The starting design is a nanobody directed at large ribosomal subunit protein uL29 from Gammaproteobacteria.

Target sequence: MKLKQRREEVRNLSVEQINEQIMGLLRDQFNLRMQKATGQLGQVHLLKQVKRDIARLKTELTAKQKQAGK

Starting nanobody: QVQLVESGGGLVQPGGSLRLSCAASGFTISTYNMAWFRQAPGKEREGVSWLSGRDGSTTYVDSVKDRFTISRHNANNTVYLQMNMLKPEDTAIYYCAATSPLQRMDPQGNYYYWGQGTQVTVSS

A model of the two together, with the target as the first chain:
Amino acid sequence: MKLKQRREEVRNLSVEQINEQIMGLLRDQFNLRMQKATGQLGQVHLLKQVKRDIARLKTELTAKQKQAGK
Amino acid sequence: QVQLVESGGGLVQPGGSLRLSCAASGFTISTYNMAWFRQAPGKEREGVSWLSGRDGSTTYVDSVKDRFTISRHNANNTVYLQMNMLKPEDTAIYYCAATSPLQRMDPQGNYYYWGQGTQVTVSS
């Protein structure tokens, strides 16, 4: 896993891009939950990965909003 | 509902060309990492080509480099794989796959969505 590259990619996103990616990941999370509920999700760890990615984006969004409000 | 639907497969002679399409619905491909995988009879599924949702960059396995071209058309939400100079060893079921731009773009990456596959057969 390339944590350094992933963090750099998130930091370079605008607030608008972060919000767009959060909305997309929320839809992905919903679809993966449906796959799990119907027995079609073979890789259960994907749910945890999506949750972690959403959390990372929200953390960066908060950081950018704090800088803009100062 | 998210769907990926492959088409364009078929029977072709060695040296021929095919263009595969992957029509996506339920999400916008321009922000996702898109990939083509293939599985030949009796073999493990392998990655073929990758298209980054972040910057549009493309990557290919060496065996198809300079013969295959991945592209996308955002207006119709479709990814393509142009396959030229086809060889018998390219015979396989080809699958389209998609994942978030935060995921890895390689055979070990986590792909959230898969198509049903389209058969490509290269034979004289």

Numbering runs sequentially along each chain, not by an antibody scheme. The nanobody sits against a largely helical surface, mainly through CDR3. Its Y32 and Y113 hydrogen-bond to target D28, its Y112 lies against target L32, L46 and V50, and its L102 and Q103 meet target D53. From CDR2, R54 forms a salt bridge with target E9.

All structures and outcomes here come from computation, not from measured binding. Each trial mutates the nanobody and is compared with the parent, the best design up to that point.

Trial 1 combines G26->E and Y32->I in CDR1 with L102->A in CDR3. G26 grazes target R27, Y32 hydrogen-bonds to target D28 and the G24 backbone, and L102 rests on target D53 and L57. The predicted effect is negative, and the variant cannot be placed reliably. Losing a hydroxyl and shrinking a hydrophobic side chain could both contribute.

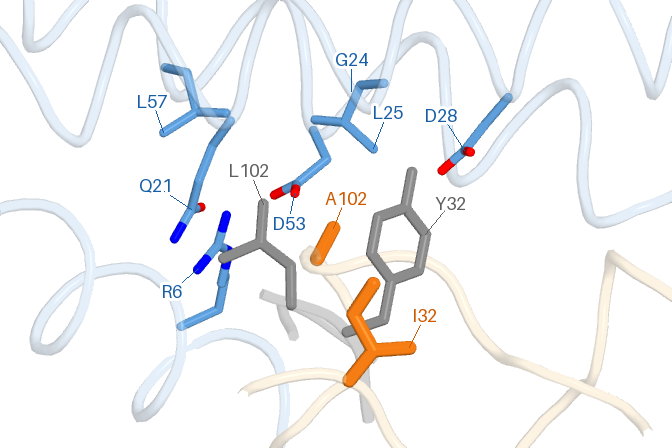
L102->A and Y32->I near target G24, D28, D53 and L57, with old side chains gray, new ones orange and target residues blue. In every panel, a dashed line is a polar contact in that particular model; the text counts only contacts that most of the models share.

Trial 2 makes Q103->P, R104->G and P107->S, all in CDR3. Q103 hydrogen-bonds to target D53, R104 brushes target M1, and P107 has no lasting contact. The result is a predicted loss, with no dependable pose. Proline cannot donate that hydrogen bond, and moving prolines and adding glycine may reshape the loop.

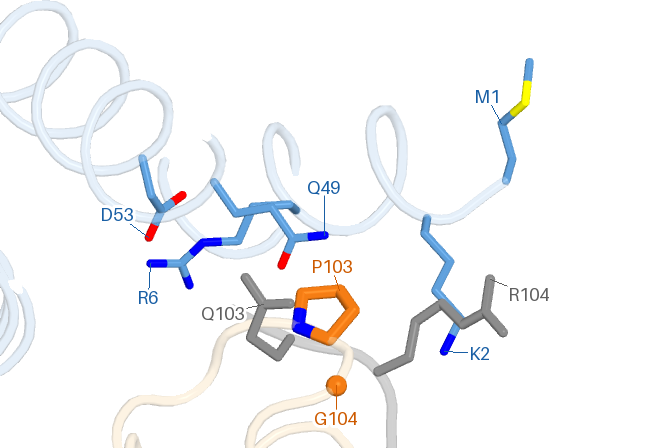
Q103->P and R104->G with target M1, R6 and D53.

Trial 3 brings together P101->I, R104->P and Y112->I. The first two positions only skim the target, whereas Y112 covers target D28, L32, L46 and V50. The set is predicted to be damaging and leaves the binding mode uncertain. Isoleucine may cover too little of that patch, though the other mutations cloud the explanation.

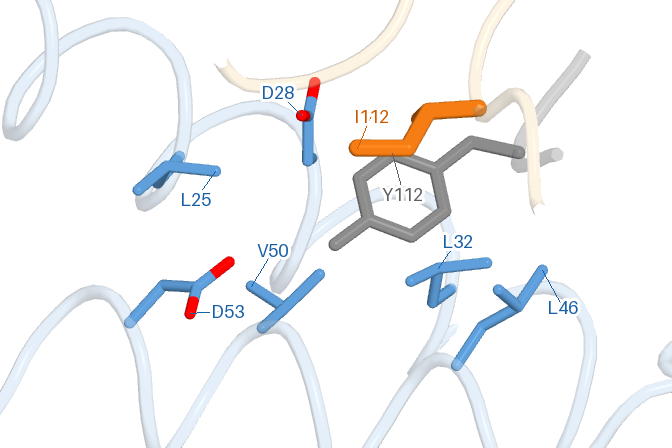
Y112->I among target D28, L32, L46 and V50.

Trial 4 tests Y32->Q, N110->D and Y113->R. Both tyrosines hydrogen-bond to target D28, and N110 does so to target H45. A predicted loss follows, without a trustworthy complex. Arginine might seem a natural partner for aspartate, but replacing both rings around D28 may cost more than a charge can repay.

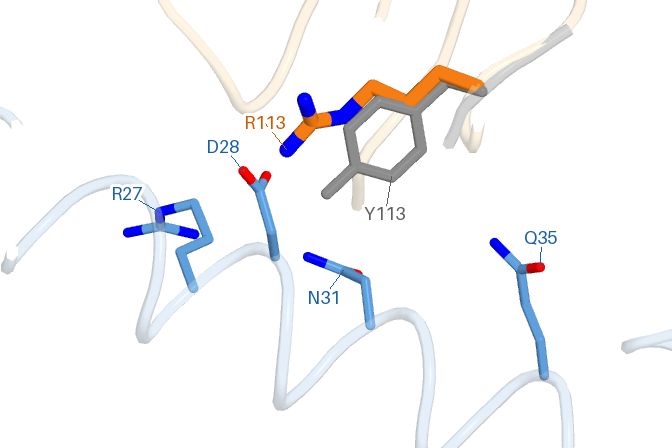
Y113->R near target R27, D28 and N31, with the variant laid onto the parent's pose.

Trial 5 introduces Q103->R, M105->P and Y112->L. Q103 bonds to target D53, M105 makes no stable contact, and Y112 lies on the patch around target L32 and L46. The predicted effect is negative, and no clear pose emerges. Proline could distort CDR3, but the three mutations cannot be judged separately here.

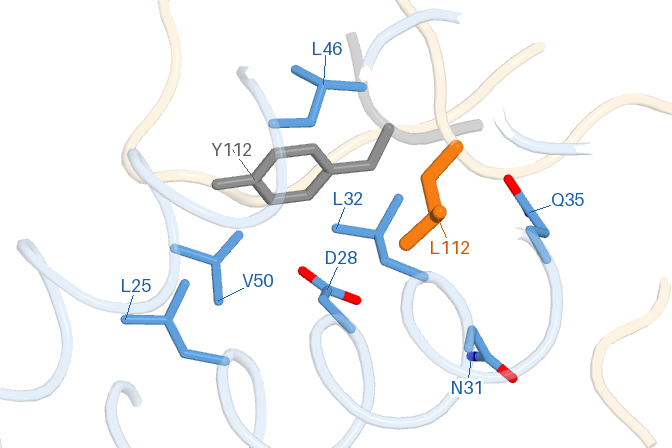
Y112->L beside target D28, L32, L46 and V50.

Trial 6 makes Y111->N alone, at a CDR3 residue that only glances off target L46. It is predicted to be damaging, with the nanobody's placement unresolved. So light a contact does not explain the result; the ring may instead support the loop's own shape.

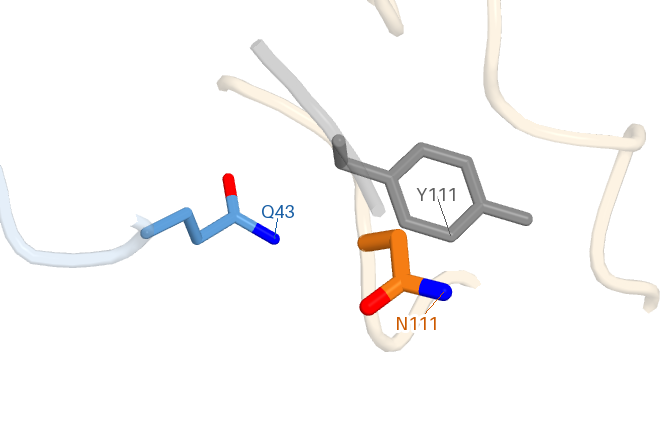
Y111->N next to target Q43.

Trial 7 pairs P101->I with G109->E. P101 lightly touches target E9 and Q21, and G109 has no regular partner. The outcome is a large predicted gain, and this design becomes the parent. I101 now rests on target Q21, while E109 lies against target Q43 and H45 and makes a backbone hydrogen bond to H45. The nanobody's N110 loses its bond to H45, and its Y113 gains one to target N31. Both new side chains add contact surface, which probably helps, though neither earns the credit alone.

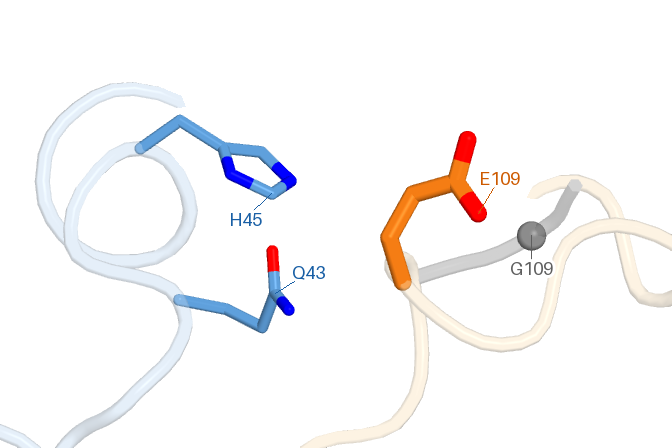
G109->E at target Q43 and H45, with the old nanobody laid onto the new pose.

Trial 8 applies I101->V, Q103->Y and M105->P. In this parent I101 contacts target Q21, Q103 merely skims target R6, Q49 and D53, and M105 has no settled contact. The predicted effect is strongly negative, with no credible pose. Proline at 105 has now appeared in two losses, which makes a backbone restriction plausible but unproven.

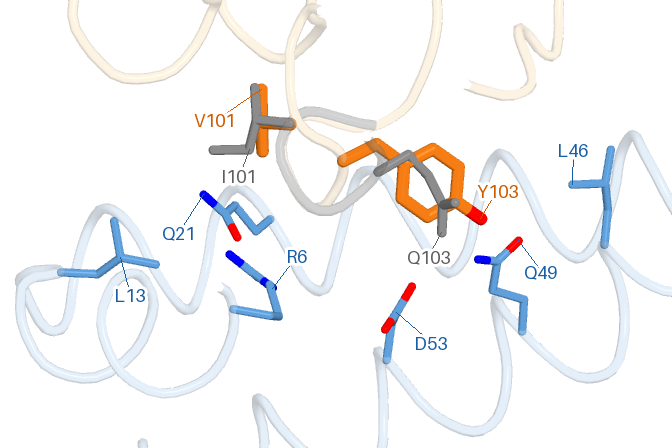
Q103->Y and I101->V near target Q21, Q49 and D53.

Trial 9 is Y32->F, which removes just the hydroxyl from a side chain that lies against target D28 and hydrogen-bonds to it. This brings a large predicted loss, and the complex is no longer well defined. Since the ring remains, the hydroxyl's bond to the carboxylate is probably what matters.

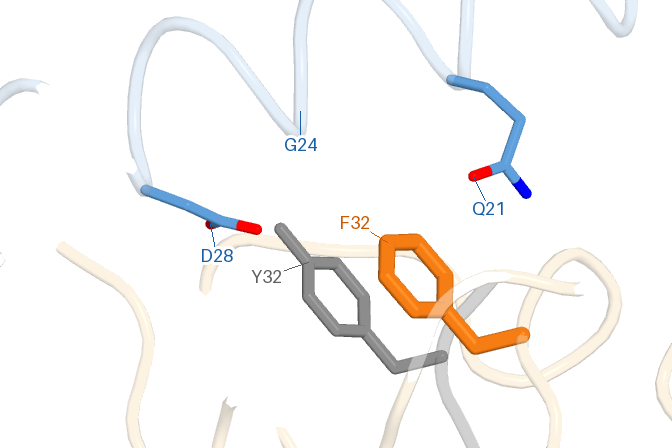
Y32->F beside target Q21, G24 and D28.

Trial 10 couples R54->Q with S100->W. R54 makes the salt bridge to target E9, and S100, in CDR3, just reaches target Q21 and L25. The pair is predicted to be highly damaging and yields no reliable placement. Glutamine gives up the charge pairing, and tryptophan's separate effect cannot be read from this trial.

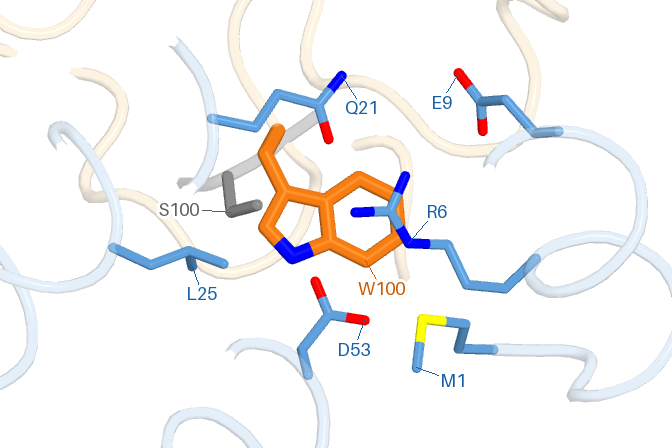
S100->W near target Q21, L25 and D53.

Trial 11 combines I29->V, S100->W and Q103->R. I29, in CDR1, makes no consistent target contact, S100 grazes target Q21 and L25, and Q103 grazes target R6, Q49 and D53. The predicted effect is positive, and all three mutations pass into the new parent.

V29 still has no steady partner. W100, however, spreads over target L25, D28, L32, L46, Q49 and V50 and hydrogen-bonds to D28. Tryptophan suits such a site, offering a broad ring to the hydrophobic residues and an NH to the acid. R103 forms a salt bridge with target D53, despite nearby positive charges at target R6 and R56. These contacts probably explain the gain, and they suggest that the companion mutations or the parent mattered when W100 and R103 appeared in earlier losses.

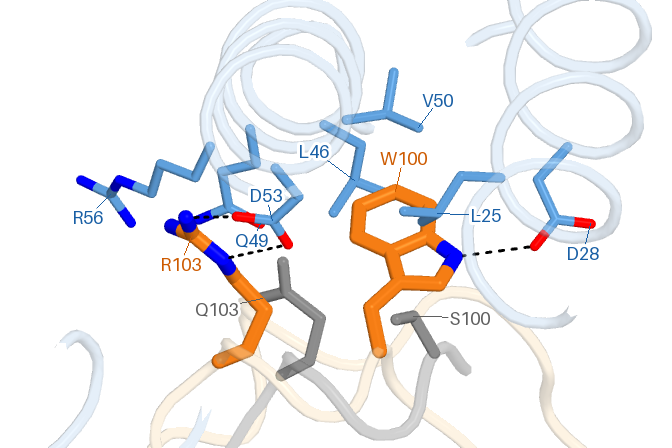
S100->W and Q103->R with target L25, D28, L46, V50 and D53.

Trial 12 makes Y32->S and I101->F. Y32 now hydrogen-bonds to target R27 and D28, and I101 sits on target L13 and Q21. There is a large predicted loss. F101 keeps those contacts and adds target L57, but S32 loses steady hold of the target. The pose shifts, and nanobody residues 109 to 111 lose hydrogen bonds. Serine's hydroxyl probably cannot reach as far as tyrosine's, though the bulkier F101 may also displace the loop.

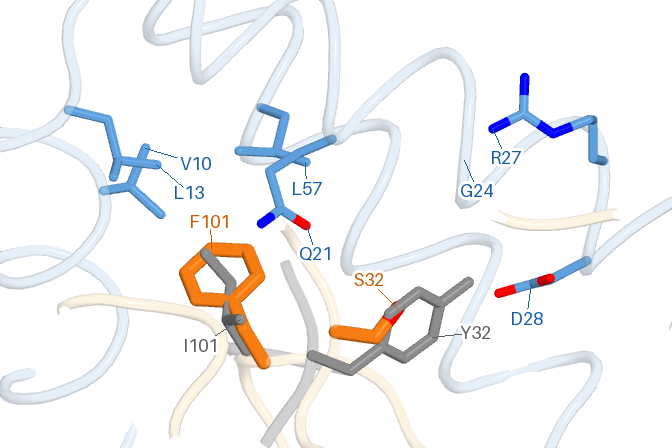
I101->F and Y32->S with target L13, Q21, R27, D28 and L57.

Trial 13 tests W100->S with Y112->I. W100 fills the patch around target L25 and V50, while Y112 contacts target D28, L32 and L46 and hydrogen-bonds to target Q35. The combination is predicted to be damaging. I112 keeps the three packing contacts without the hydrogen bond, but S100 hardly reaches the target. The pose moves and the R54 salt bridge breaks. Emptying the tryptophan's site seems the likelier cause.

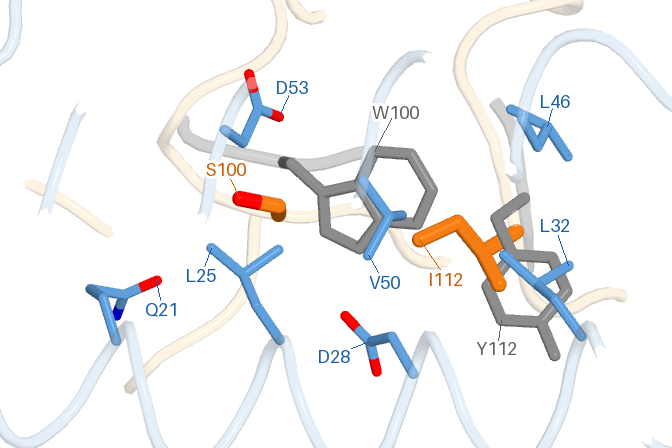
Y112->I and W100->S with target L25, D28, L32, L46 and V50.

Trial 14 joins R54->Y, at the salt bridge to target E9, with W100->H, at the hydrophobic patch beside target D28. The predicted effect is strongly negative, and the pose becomes indeterminate. Tyrosine lacks the charge, and histidine offers a smaller, more polar ring, so either could be responsible.

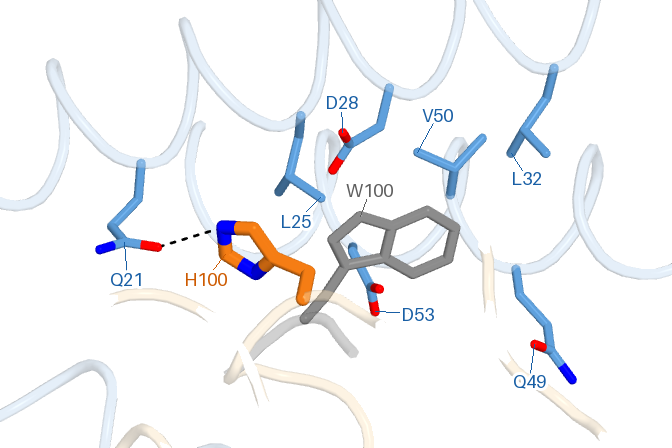
W100->H near target L25, D28, L32 and V50.

Trial 15 makes W100->Q and R104->F. W100 holds the same broad patch, and R104 only brushes target K2. A large predicted loss results, with no convincing arrangement of the complex. Glutamine can donate a hydrogen bond but probably cannot replace the ring's hydrophobic surface; F104 may contribute too.

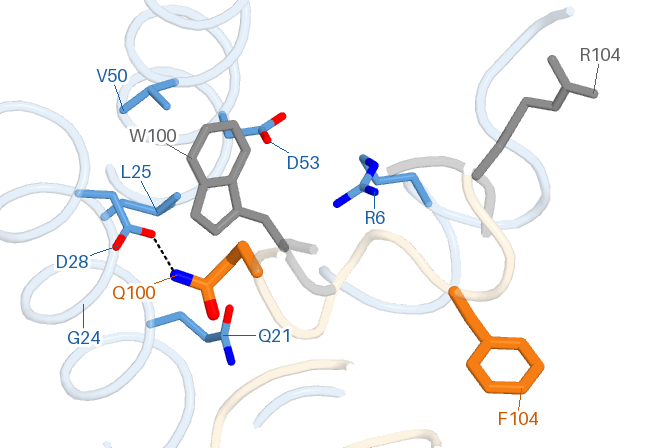
W100->Q and R104->F with target R6, L25, D28 and V50.

Trial 16 is Y112->L alone, replacing the ring that contacts target D28, L32 and L46 and bonds to target Q35. It is predicted to be advantageous and is carried into the next parent. L112 retains only the D28 contact. Elsewhere, the nanobody's W50 picks up target L3, its R54 switches its salt bridge from target E9 to E8, and its R103 moves clear of target R56. The local contacts do not explain the gain. With W100 now covering the patch, a smaller neighbor may let the nanobody settle better, whereas leucine in trial 5 had no such support.

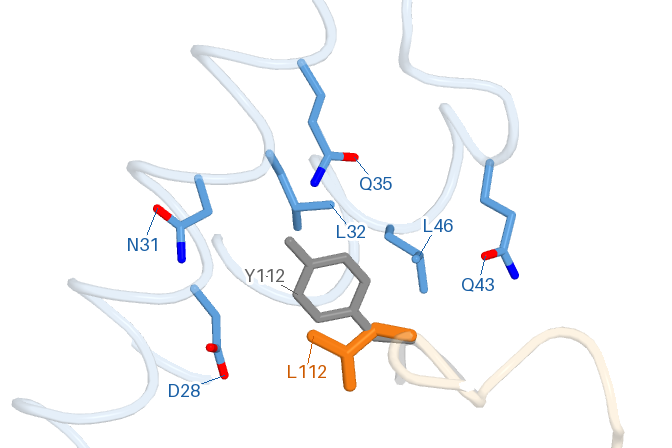
Y112->L near target D28, L32, Q35 and L46.

Trial 17 pairs R54->F with N110->Q. R54 forms the salt bridge to target E8, and N110 hydrogen-bonds to target Q49. This is predicted to be highly damaging. F54 only grazes target L13, Q110 only grazes Q49, and contacts with target M1, V10 and E20 disappear. Losing two polar links probably loosens the wider interface.

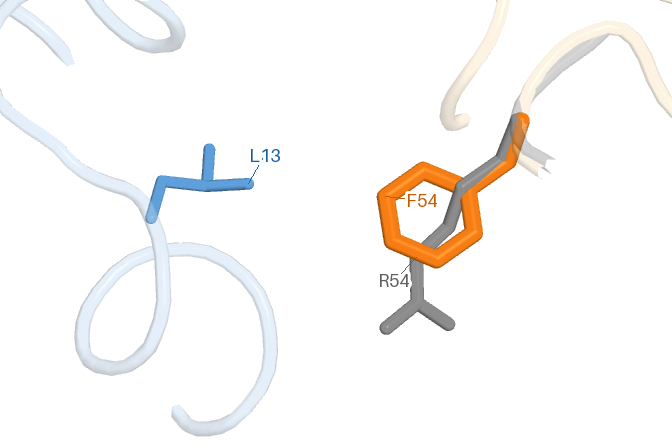
R54->F near target L13, with the old nanobody laid onto the new pose.

Trial 18 combines Y32->D, L102->M and R103->T. Y32 bonds to target R27 and D28, L102 nestles against target E8, V10, D53 and L57, and R103 pairs with target D53. The result is a large predicted loss with no assured pose. Aspartate would put a negative charge near D28, and threonine cannot form the salt bridge, so methionine's own effect stays unknown.

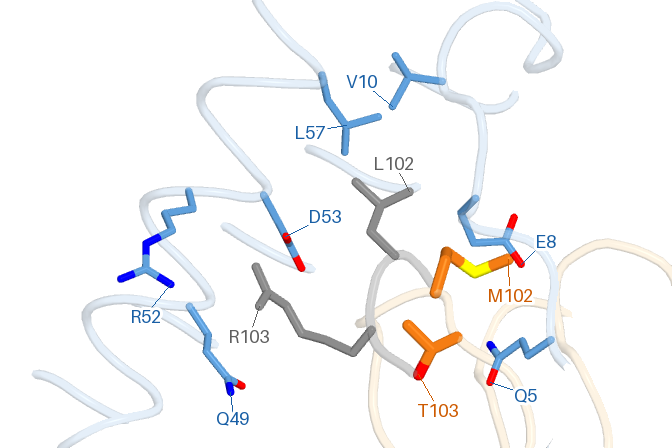
L102->M and R103->T near target V10, Q49, D53 and L57, with the variant laid onto the parent's pose.

The best design overall comes from trial 16 and carries I29->V, S100->W, P101->I, Q103->R, G109->E and Y112->L. It shows a large predicted gain over the start, and its interface is modelled with confidence.

Final nanobody: QVQLVESGGGLVQPGGSLRLSCAASGFTVSTYNMAWFRQAPGKEREGVSWLSGRDGSTTYVDSVKDRFTISRHNANNTVYLQMNMLKPEDTAIYYCAATWILRRMDPQENYLYWGQGTQVTVSS

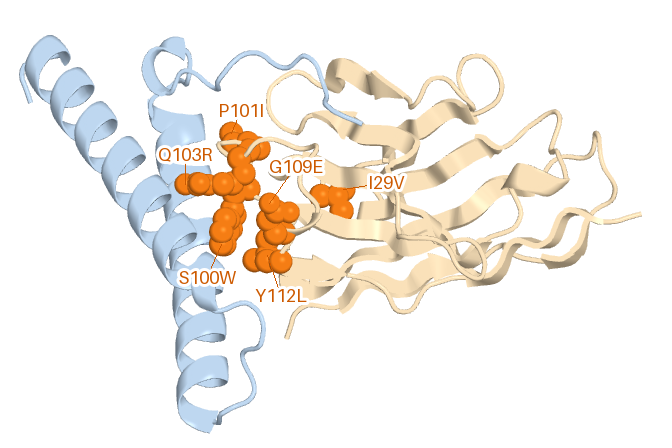
The final complex, with the target pale blue, the nanobody pale orange and side chains that differ from the start as orange spheres.

For this target, the predictions favor a large aromatic residue on the helical patch of L25, L32, L46 and V50, with hydrogen-bond donors around the neighboring D28. The nanobody supplies these through W100, Y32 and Y113, and the evidence is clearest for the Y32 hydroxyl. Once W100 is present, leucine is favored over tyrosine at 112.

Around that core, the favored design places aliphatic I101 and L102 against target L13, Q21, V10 and L57. It uses arginines at 54 and 103 to meet the acidic target residues E8 (or E9) and D53, while nanobody residues 109 to 111 hydrogen-bond to target H45, Q49 and Q43. Most of these preferences rest on combined mutations and are less certain. The predictions argue against Y32->F and Y111->N and, more tentatively, against shrinking W100, removing the charge at 54 or putting proline at positions 103 to 105.